# Minibinder variants against a fission yeast Rho-GAP domain

The target was the Rho-GAP domain of probable Rho-type GTPase-activating protein 4 from Schizosaccharomyces pombe.

Target sequence: NRLTLLRVPTLIVSCINFIESYGMDFEGLYRKSGATSQMKKIVALLRNEDTVLDPSEDISAVTSVFKQYLRNLPNPIITYDQYFPFITAANCASFQDKLDGFIMVIKSLPPAHAEILQLIIRHLARVAAYSHANRMTSKNLAVVFSPTLIRDPDNSRDVIDMTVKNYSLAFLIDHVHEVF

Starting binder sequence: MKKYKIIAVDKDGVLFYENYFSSDMTDGELDQIARDFAKENRKGFEDPGIKVVQIEETEEEWRNR

Folding the sequences together gives this model.
């Protein structure tokens, strides 16, 4: 029985570990952008899979690199072929129908995408638990992260679906233990 | 369809949202979308300013790299 090898890119793990170690009470976490020079430094450091980021590294540079990495994936974390099923789930009127729809979307993602999505949403739920200090609620995080995680295949629906995507991502964060 | 960028900044000018899209919507329709987005996020992002800017094809090509 051969194990399916599911790999989370080391950049994702390194960024999440750094942010959870040093950034959870940083006001405006994920909202504030890092300087380009600091971002380039972080990218260069993380090319080495063994790198542990120094605690002095700029928190906003690390969050910016993490978001940029996700946004630049050729197939987003919520894959193009799941865009419309995701929107369909989001538009269900009942809580249970939404939940079931999102669960079905997640089951339809490639295993690596589903694993990374779970890791990200669990991380964002932990960030939101610190909102008294960092001021980033699940709604705020959803606004910041929706264009990072969910992209319309032909870019024509992104503005029409903007509010629904934001609300849906907030739903995933708020209900992470029911969805995953 | 024309190509656009939507950006949102908080009261301090910090960019917190950026996305690209194509649309046949009129300028008035796009302005209303920006106003609705700003209203929806007024409390969470401290009176955000939203702009929708038409872009040339070359900027869209850059975005997609």

Every structure and binding outcome described here was computed, and none was measured.

## Strand 2, helix 1 and the adjoining loops

The first mutant, D10->W/N19->Q, was a far poorer predicted binder than its parent, the starting design. Binder loop residue D10 had formed a salt bridge with target R31, while N19 on strand 2 had hydrogen-bonded to target R71 and rested against P147. Tryptophan removed the charge and glutamine lengthened the amide side chain, but the mutant could not be placed reliably, and either swap may have been responsible.

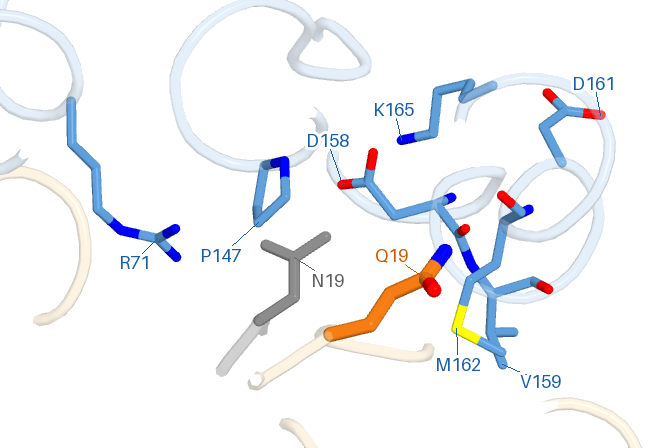
N19->Q laid onto the parent's pose, with the old side chain gray, the new one orange and target residues, including R71 and P147, blue. In every panel, a dashed line is a polar contact in that particular model; the text follows the consensus of the predictions, so the two can differ.

I33->Q, in helix 1, gave a poorer predicted binder. The isoleucine had lain against target V159, whereas the mutant's position on the target was uncertain. A polar amide was probably a worse partner for that nonpolar side chain.

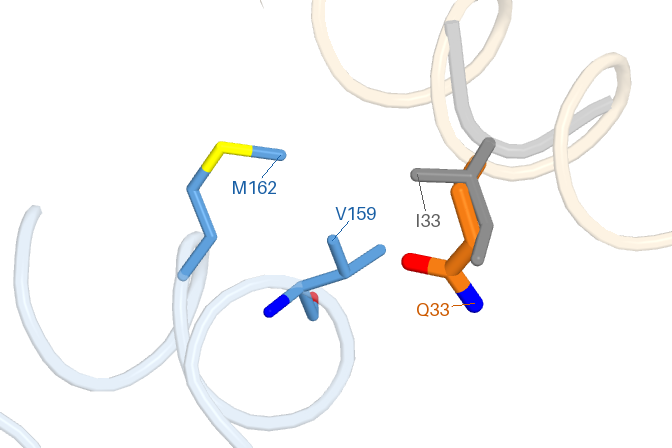
I33->Q beside target V159 and M162.

With the loop swaps V14->Y/F45->I, the design became a far poorer predicted binder. V14 had touched target K32, and F45 had spanned target R31, N140, V143 and V144. No dependable arrangement emerged for the mutant. Losing the broad aromatic face at 45 was a plausible cause, although added bulk at 14 could not be excluded.

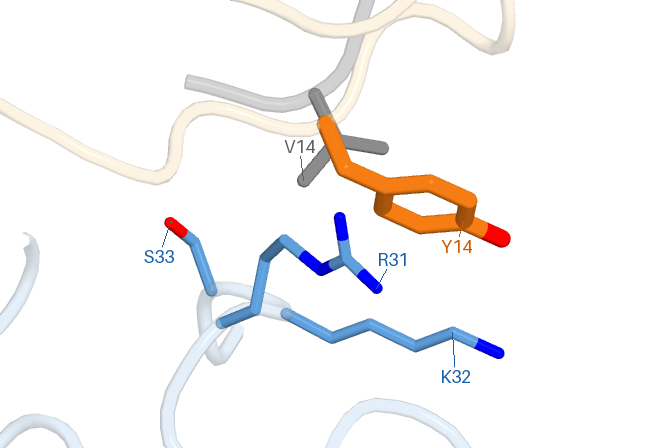
V14->Y next to target R31, K32 and S33.

F16->S/Y17->F, on strand 2, was also a far poorer predicted binder. F16 had met target R31 and V143, and Y17 had covered target V143, P147 and M162. The swaps removed a ring and a phenolic hydroxyl from this largely nonpolar patch. The mutant had no well-defined placement, and the two effects could not be separated.

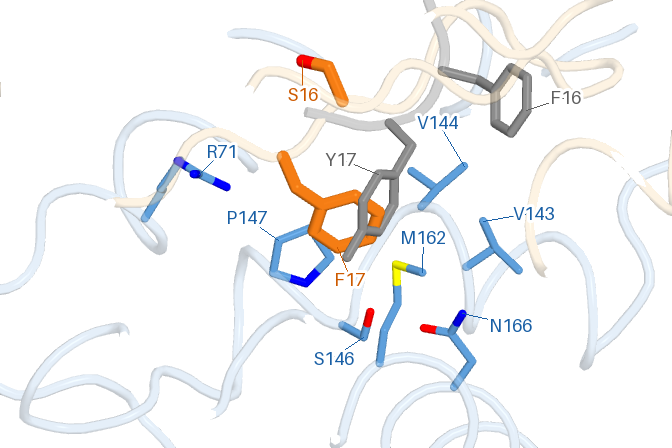
F16->S/Y17->F laid onto the parent's pose, near target V143, V144, P147 and M162.

The single swap F21->L yielded a far poorer predicted binder. This strand 2 phenylalanine had leaned on target V159, and without it the complex was not modelled reliably. Since leucine is also hydrophobic, the size or flat shape of the ring probably mattered.

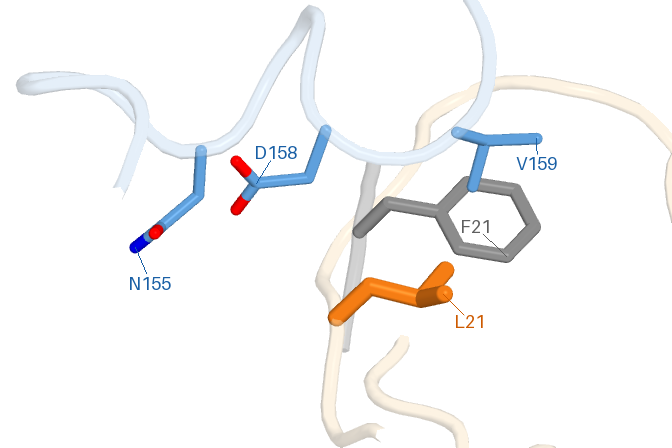
F21->L with target N155, D158 and V159.

Reversing a strand 2 charge with E18->K produced a far poorer predicted binder. E18 had made a backbone hydrogen bond to target R71, which lysine could in principle also make, yet the mutant found no convincing position. Repulsion from the arginine was possible, but the contact alone did not explain the result.

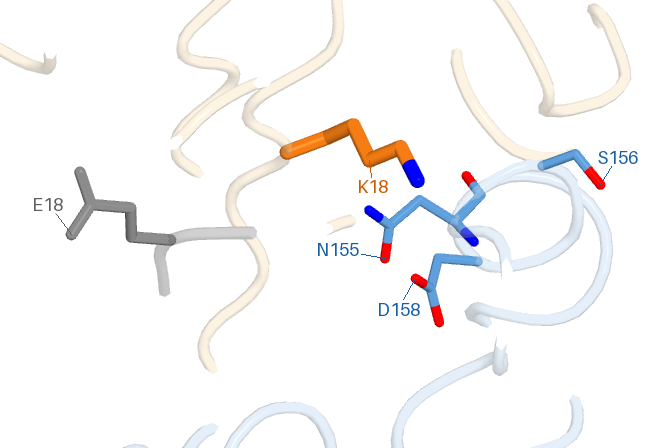
E18->K laid onto the parent's pose, with target N155, S156 and D158.

## The C-terminal segment and the central contacts

E57->L, in a binder loop, made a far better predicted binder and became the new parent. Neither side chain held a steady contact with the target. Elsewhere, binder L15 gained a backbone hydrogen bond to target S33, binder F45 reached target M136, and binder R65 hydrogen-bonded to target N155. The benefit was presumably indirect, perhaps through a better-settled fold or the removal of a negative charge.

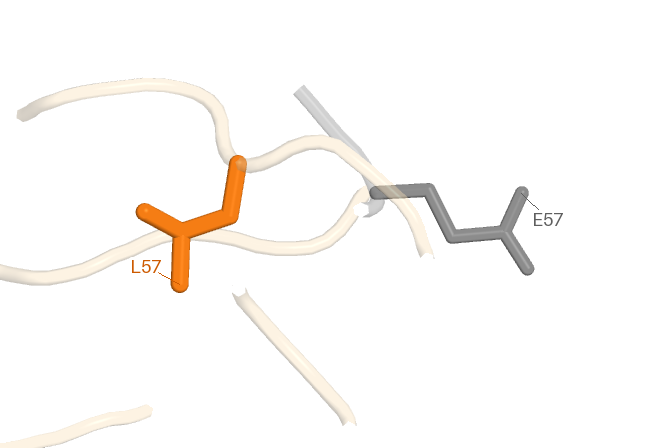
E57->L with the old binder laid onto the new pose and no target residue near enough to draw.

Against this parent, Y17->E was a far poorer predicted binder. The tyrosine had sat across target V143, P147 and M162, and the mutant could not be positioned with confidence. Glutamate offers little nonpolar surface and is costly to strip of water, which likely made it unsuited to this patch.

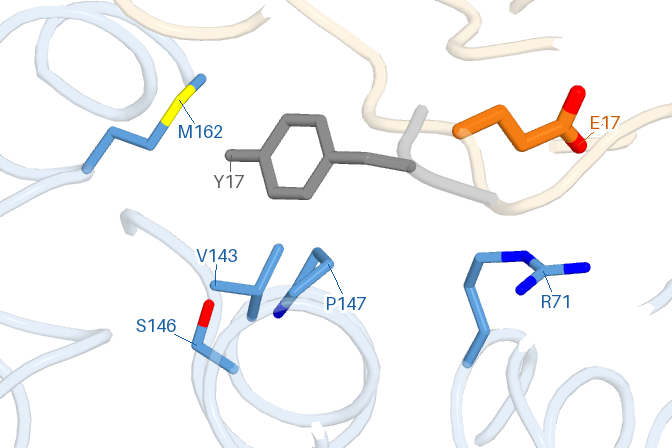
Y17->E among target R71, V143, S146, P147 and M162.

A poorer predicted binder resulted from Y20->S/R65->L. On strand 2, serine only grazed target N155 and D158, as tyrosine had. At the C terminus, leucine could not keep the arginine's hydrogen bond to target N155. That loss was the more visible explanation, though it was not isolated, and a new contact between binder L30 and target V159 evidently did not compensate.

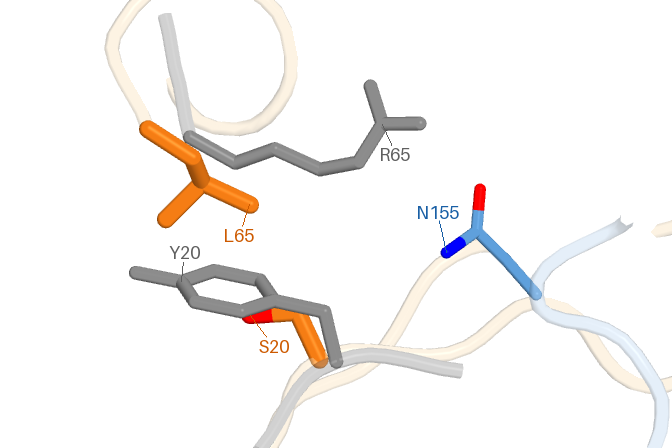
Y20->S/R65->L around target N155.

M25->L/W62->R was a far poorer predicted binder. Loop residue M25 had brushed target V159 and I160, and W62 in helix 2 had rested on target N155. Neither replacement kept a steady contact, and binder R65 lost its hydrogen bond to N155 as well. The tryptophan may have helped hold the binder's C-terminal end against this target loop, although the swap at 25 could have contributed.

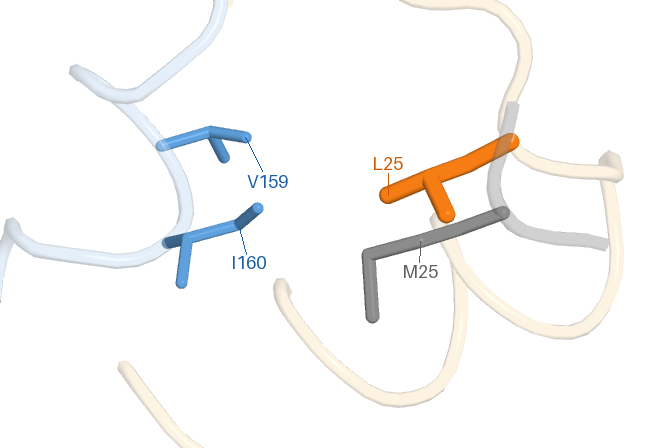
M25->L near target V159 and I160.

Introducing two charges through S22->E/I33->R gave a far poorer predicted binder. On strand 2, E22 preserved the backbone-to-backbone hydrogen bond with target N155 and added packing there. R33 only skimmed target V159 and I160, where isoleucine had sat firmly against V159, and the bond from binder R65 to target N155 disappeared. As with I33->Q, a polar residue seemed ill suited to position 33, but the glutamate's share was unknown.

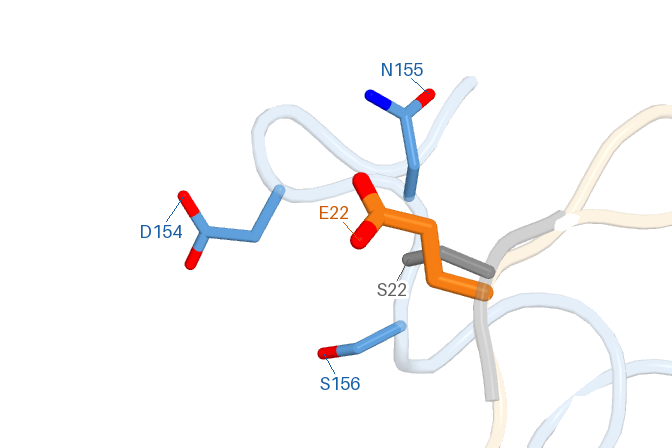
S22->E alongside target D154, N155 and S156.

## The surfaces around target R31 and M162

On its own, D10->L left the design a far poorer predicted binder. Leucine could not form the aspartate's salt bridge with target R31, and the modelled complex became uncertain. Together with the earlier mutant carrying D10->W, this suggested that the binder loop needed its negative charge opposite the arginine.

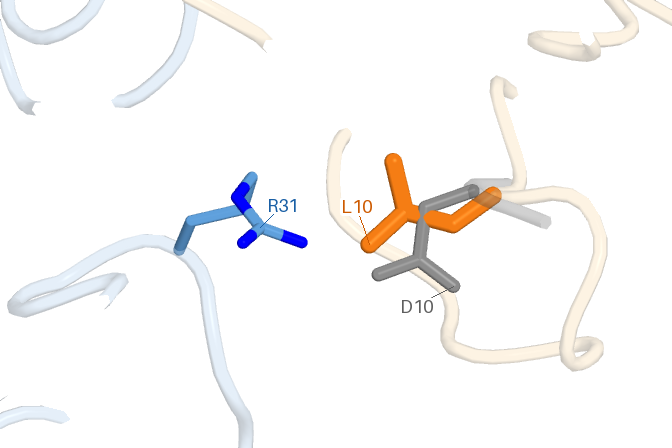
D10->L laid onto the parent's pose, with target R31.

F16->M/F37->Y likewise proved a far poorer predicted binder. In the parent, F16 had lain against target R31, and F37 in helix 1 against target M162. The mutant lacked a trustworthy placement. A flexible methionine may have replaced the ring at 16 badly, or the added hydroxyl at 37 may have fitted poorly in nonpolar surroundings.

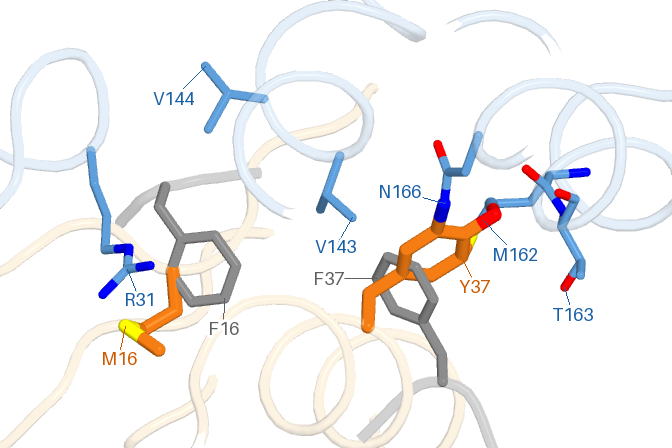
F16->M/F37->Y with target residues including R31, V143, M162 and N166.

## Strand 2 and the target loops at S33 and N155

V14->N/S22->V was a better predicted binder, and both swaps were carried forward. V14 had made only glancing contact with target R31, K32 and S33, whereas N14 settled against K32 and hydrogen-bonded to the S33 backbone. V22 kept the backbone pairing with target N155 and added contact with S156. Binder F16 also reached target V144, while binder M1 left target S156. The new amide bond and valine's preference for strands were both plausible contributors.

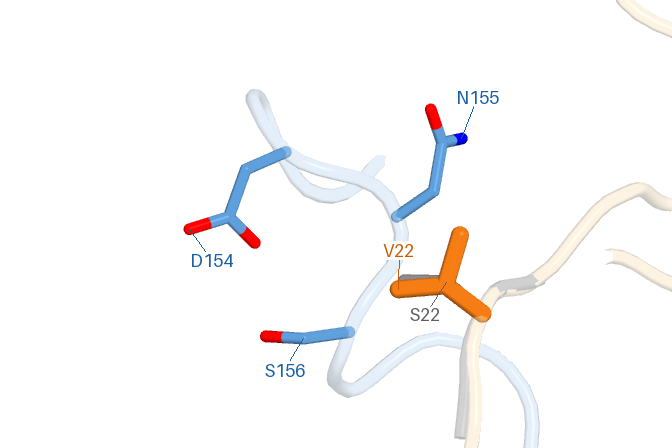
S22->V beside target D154, N155 and S156.

Relative to the updated parent, Y20->L/F37->L was a far poorer predicted binder. Y20 had by then formed a backbone hydrogen bond to target N155, but L20 only brushed N155 and D158, and binder R65 lost its bond to N155. L37 still touched target M162, though perhaps less fully than a ring. The contacts did not establish which swap cost more.

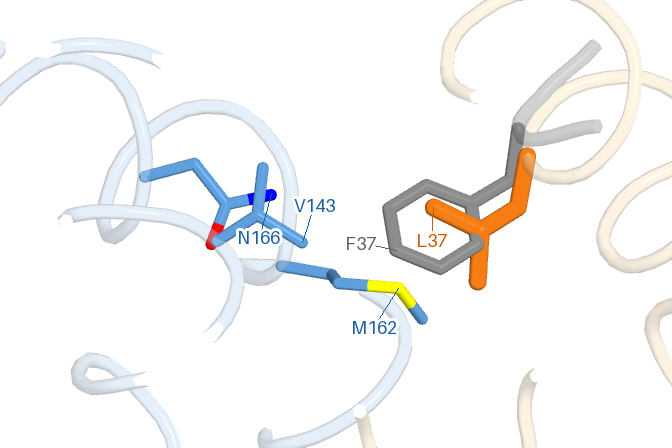
F37->L near target V143, M162 and N166.

The adjacent swaps N19->L/Y20->F gave a better predicted binder and were kept. N19 had contacted target P147 and D158, whereas L19 met D158 and M162, plausibly extending the hydrophobic cluster around the methionine. F20 gave up the backbone hydrogen bond and only grazed target N155 and D158, so that bond appeared dispensable. Binder M1 regained target S156, and binder V22 added packing against target N155. Neither swap was examined alone.

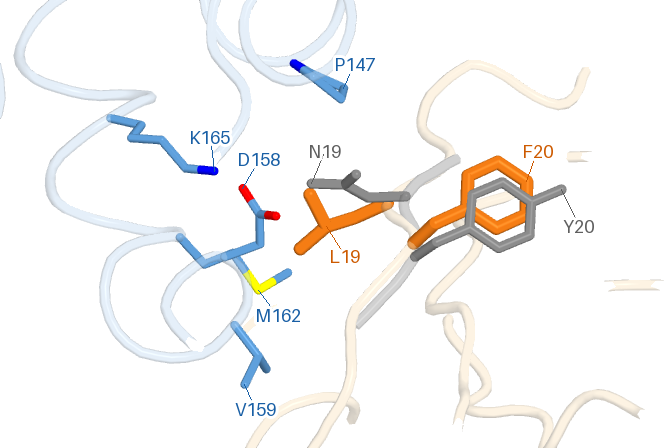
N19->L/Y20->F with target P147, D158, V159, M162 and K165.

## The interface as a whole

The best design carried V14->N/N19->L/Y20->F/S22->V/E57->L. It was a far better predicted binder than the start, with a confidently modelled interface.

Final binder sequence: MKKYKIIAVDKDGNLFYELFFVSDMTDGELDQIARDFAKENRKGFEDPGIKVVQIELTEEEWRNR

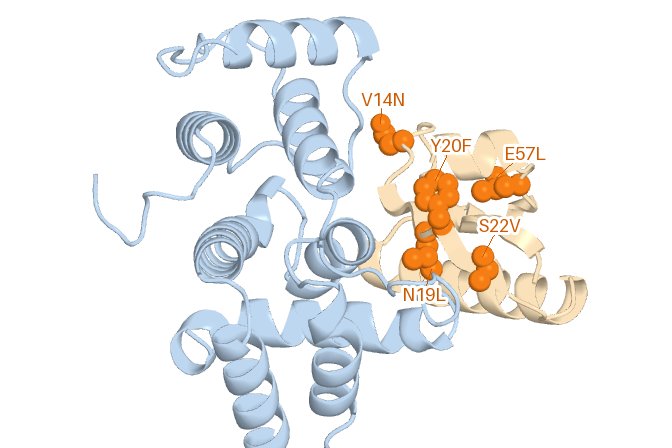
The whole final complex, with the target pale blue, the binder pale orange and side chains that differ from the start as orange spheres.

The predictions favored a binder that covered target V143, P147, V159 and M162 with large nonpolar side chains. Single swaps supported aromatic residues at binder positions 17 and 21 and a hydrophobic one at 33. Rings at 16, 37 and 45 and leucine at 19 also appeared favorable, although that evidence came only from paired swaps.

Around this core, the predictions favored an acidic residue at binder position 10 facing target R31, and glutamate over lysine at 18. The best design also offered an amide at 14 to the target S33 backbone, and engaged target N155 through the backbone of binder V22, together with W62 and R65. Away from the interface, leucine was strongly preferred to glutamate at binder position 57. The changes to avoid were placing polar or charged groups against the hydrophobic patch, trading its aromatic partners for smaller side chains, removing the charge opposite target R31, and loosening the C-terminal contacts with target N155.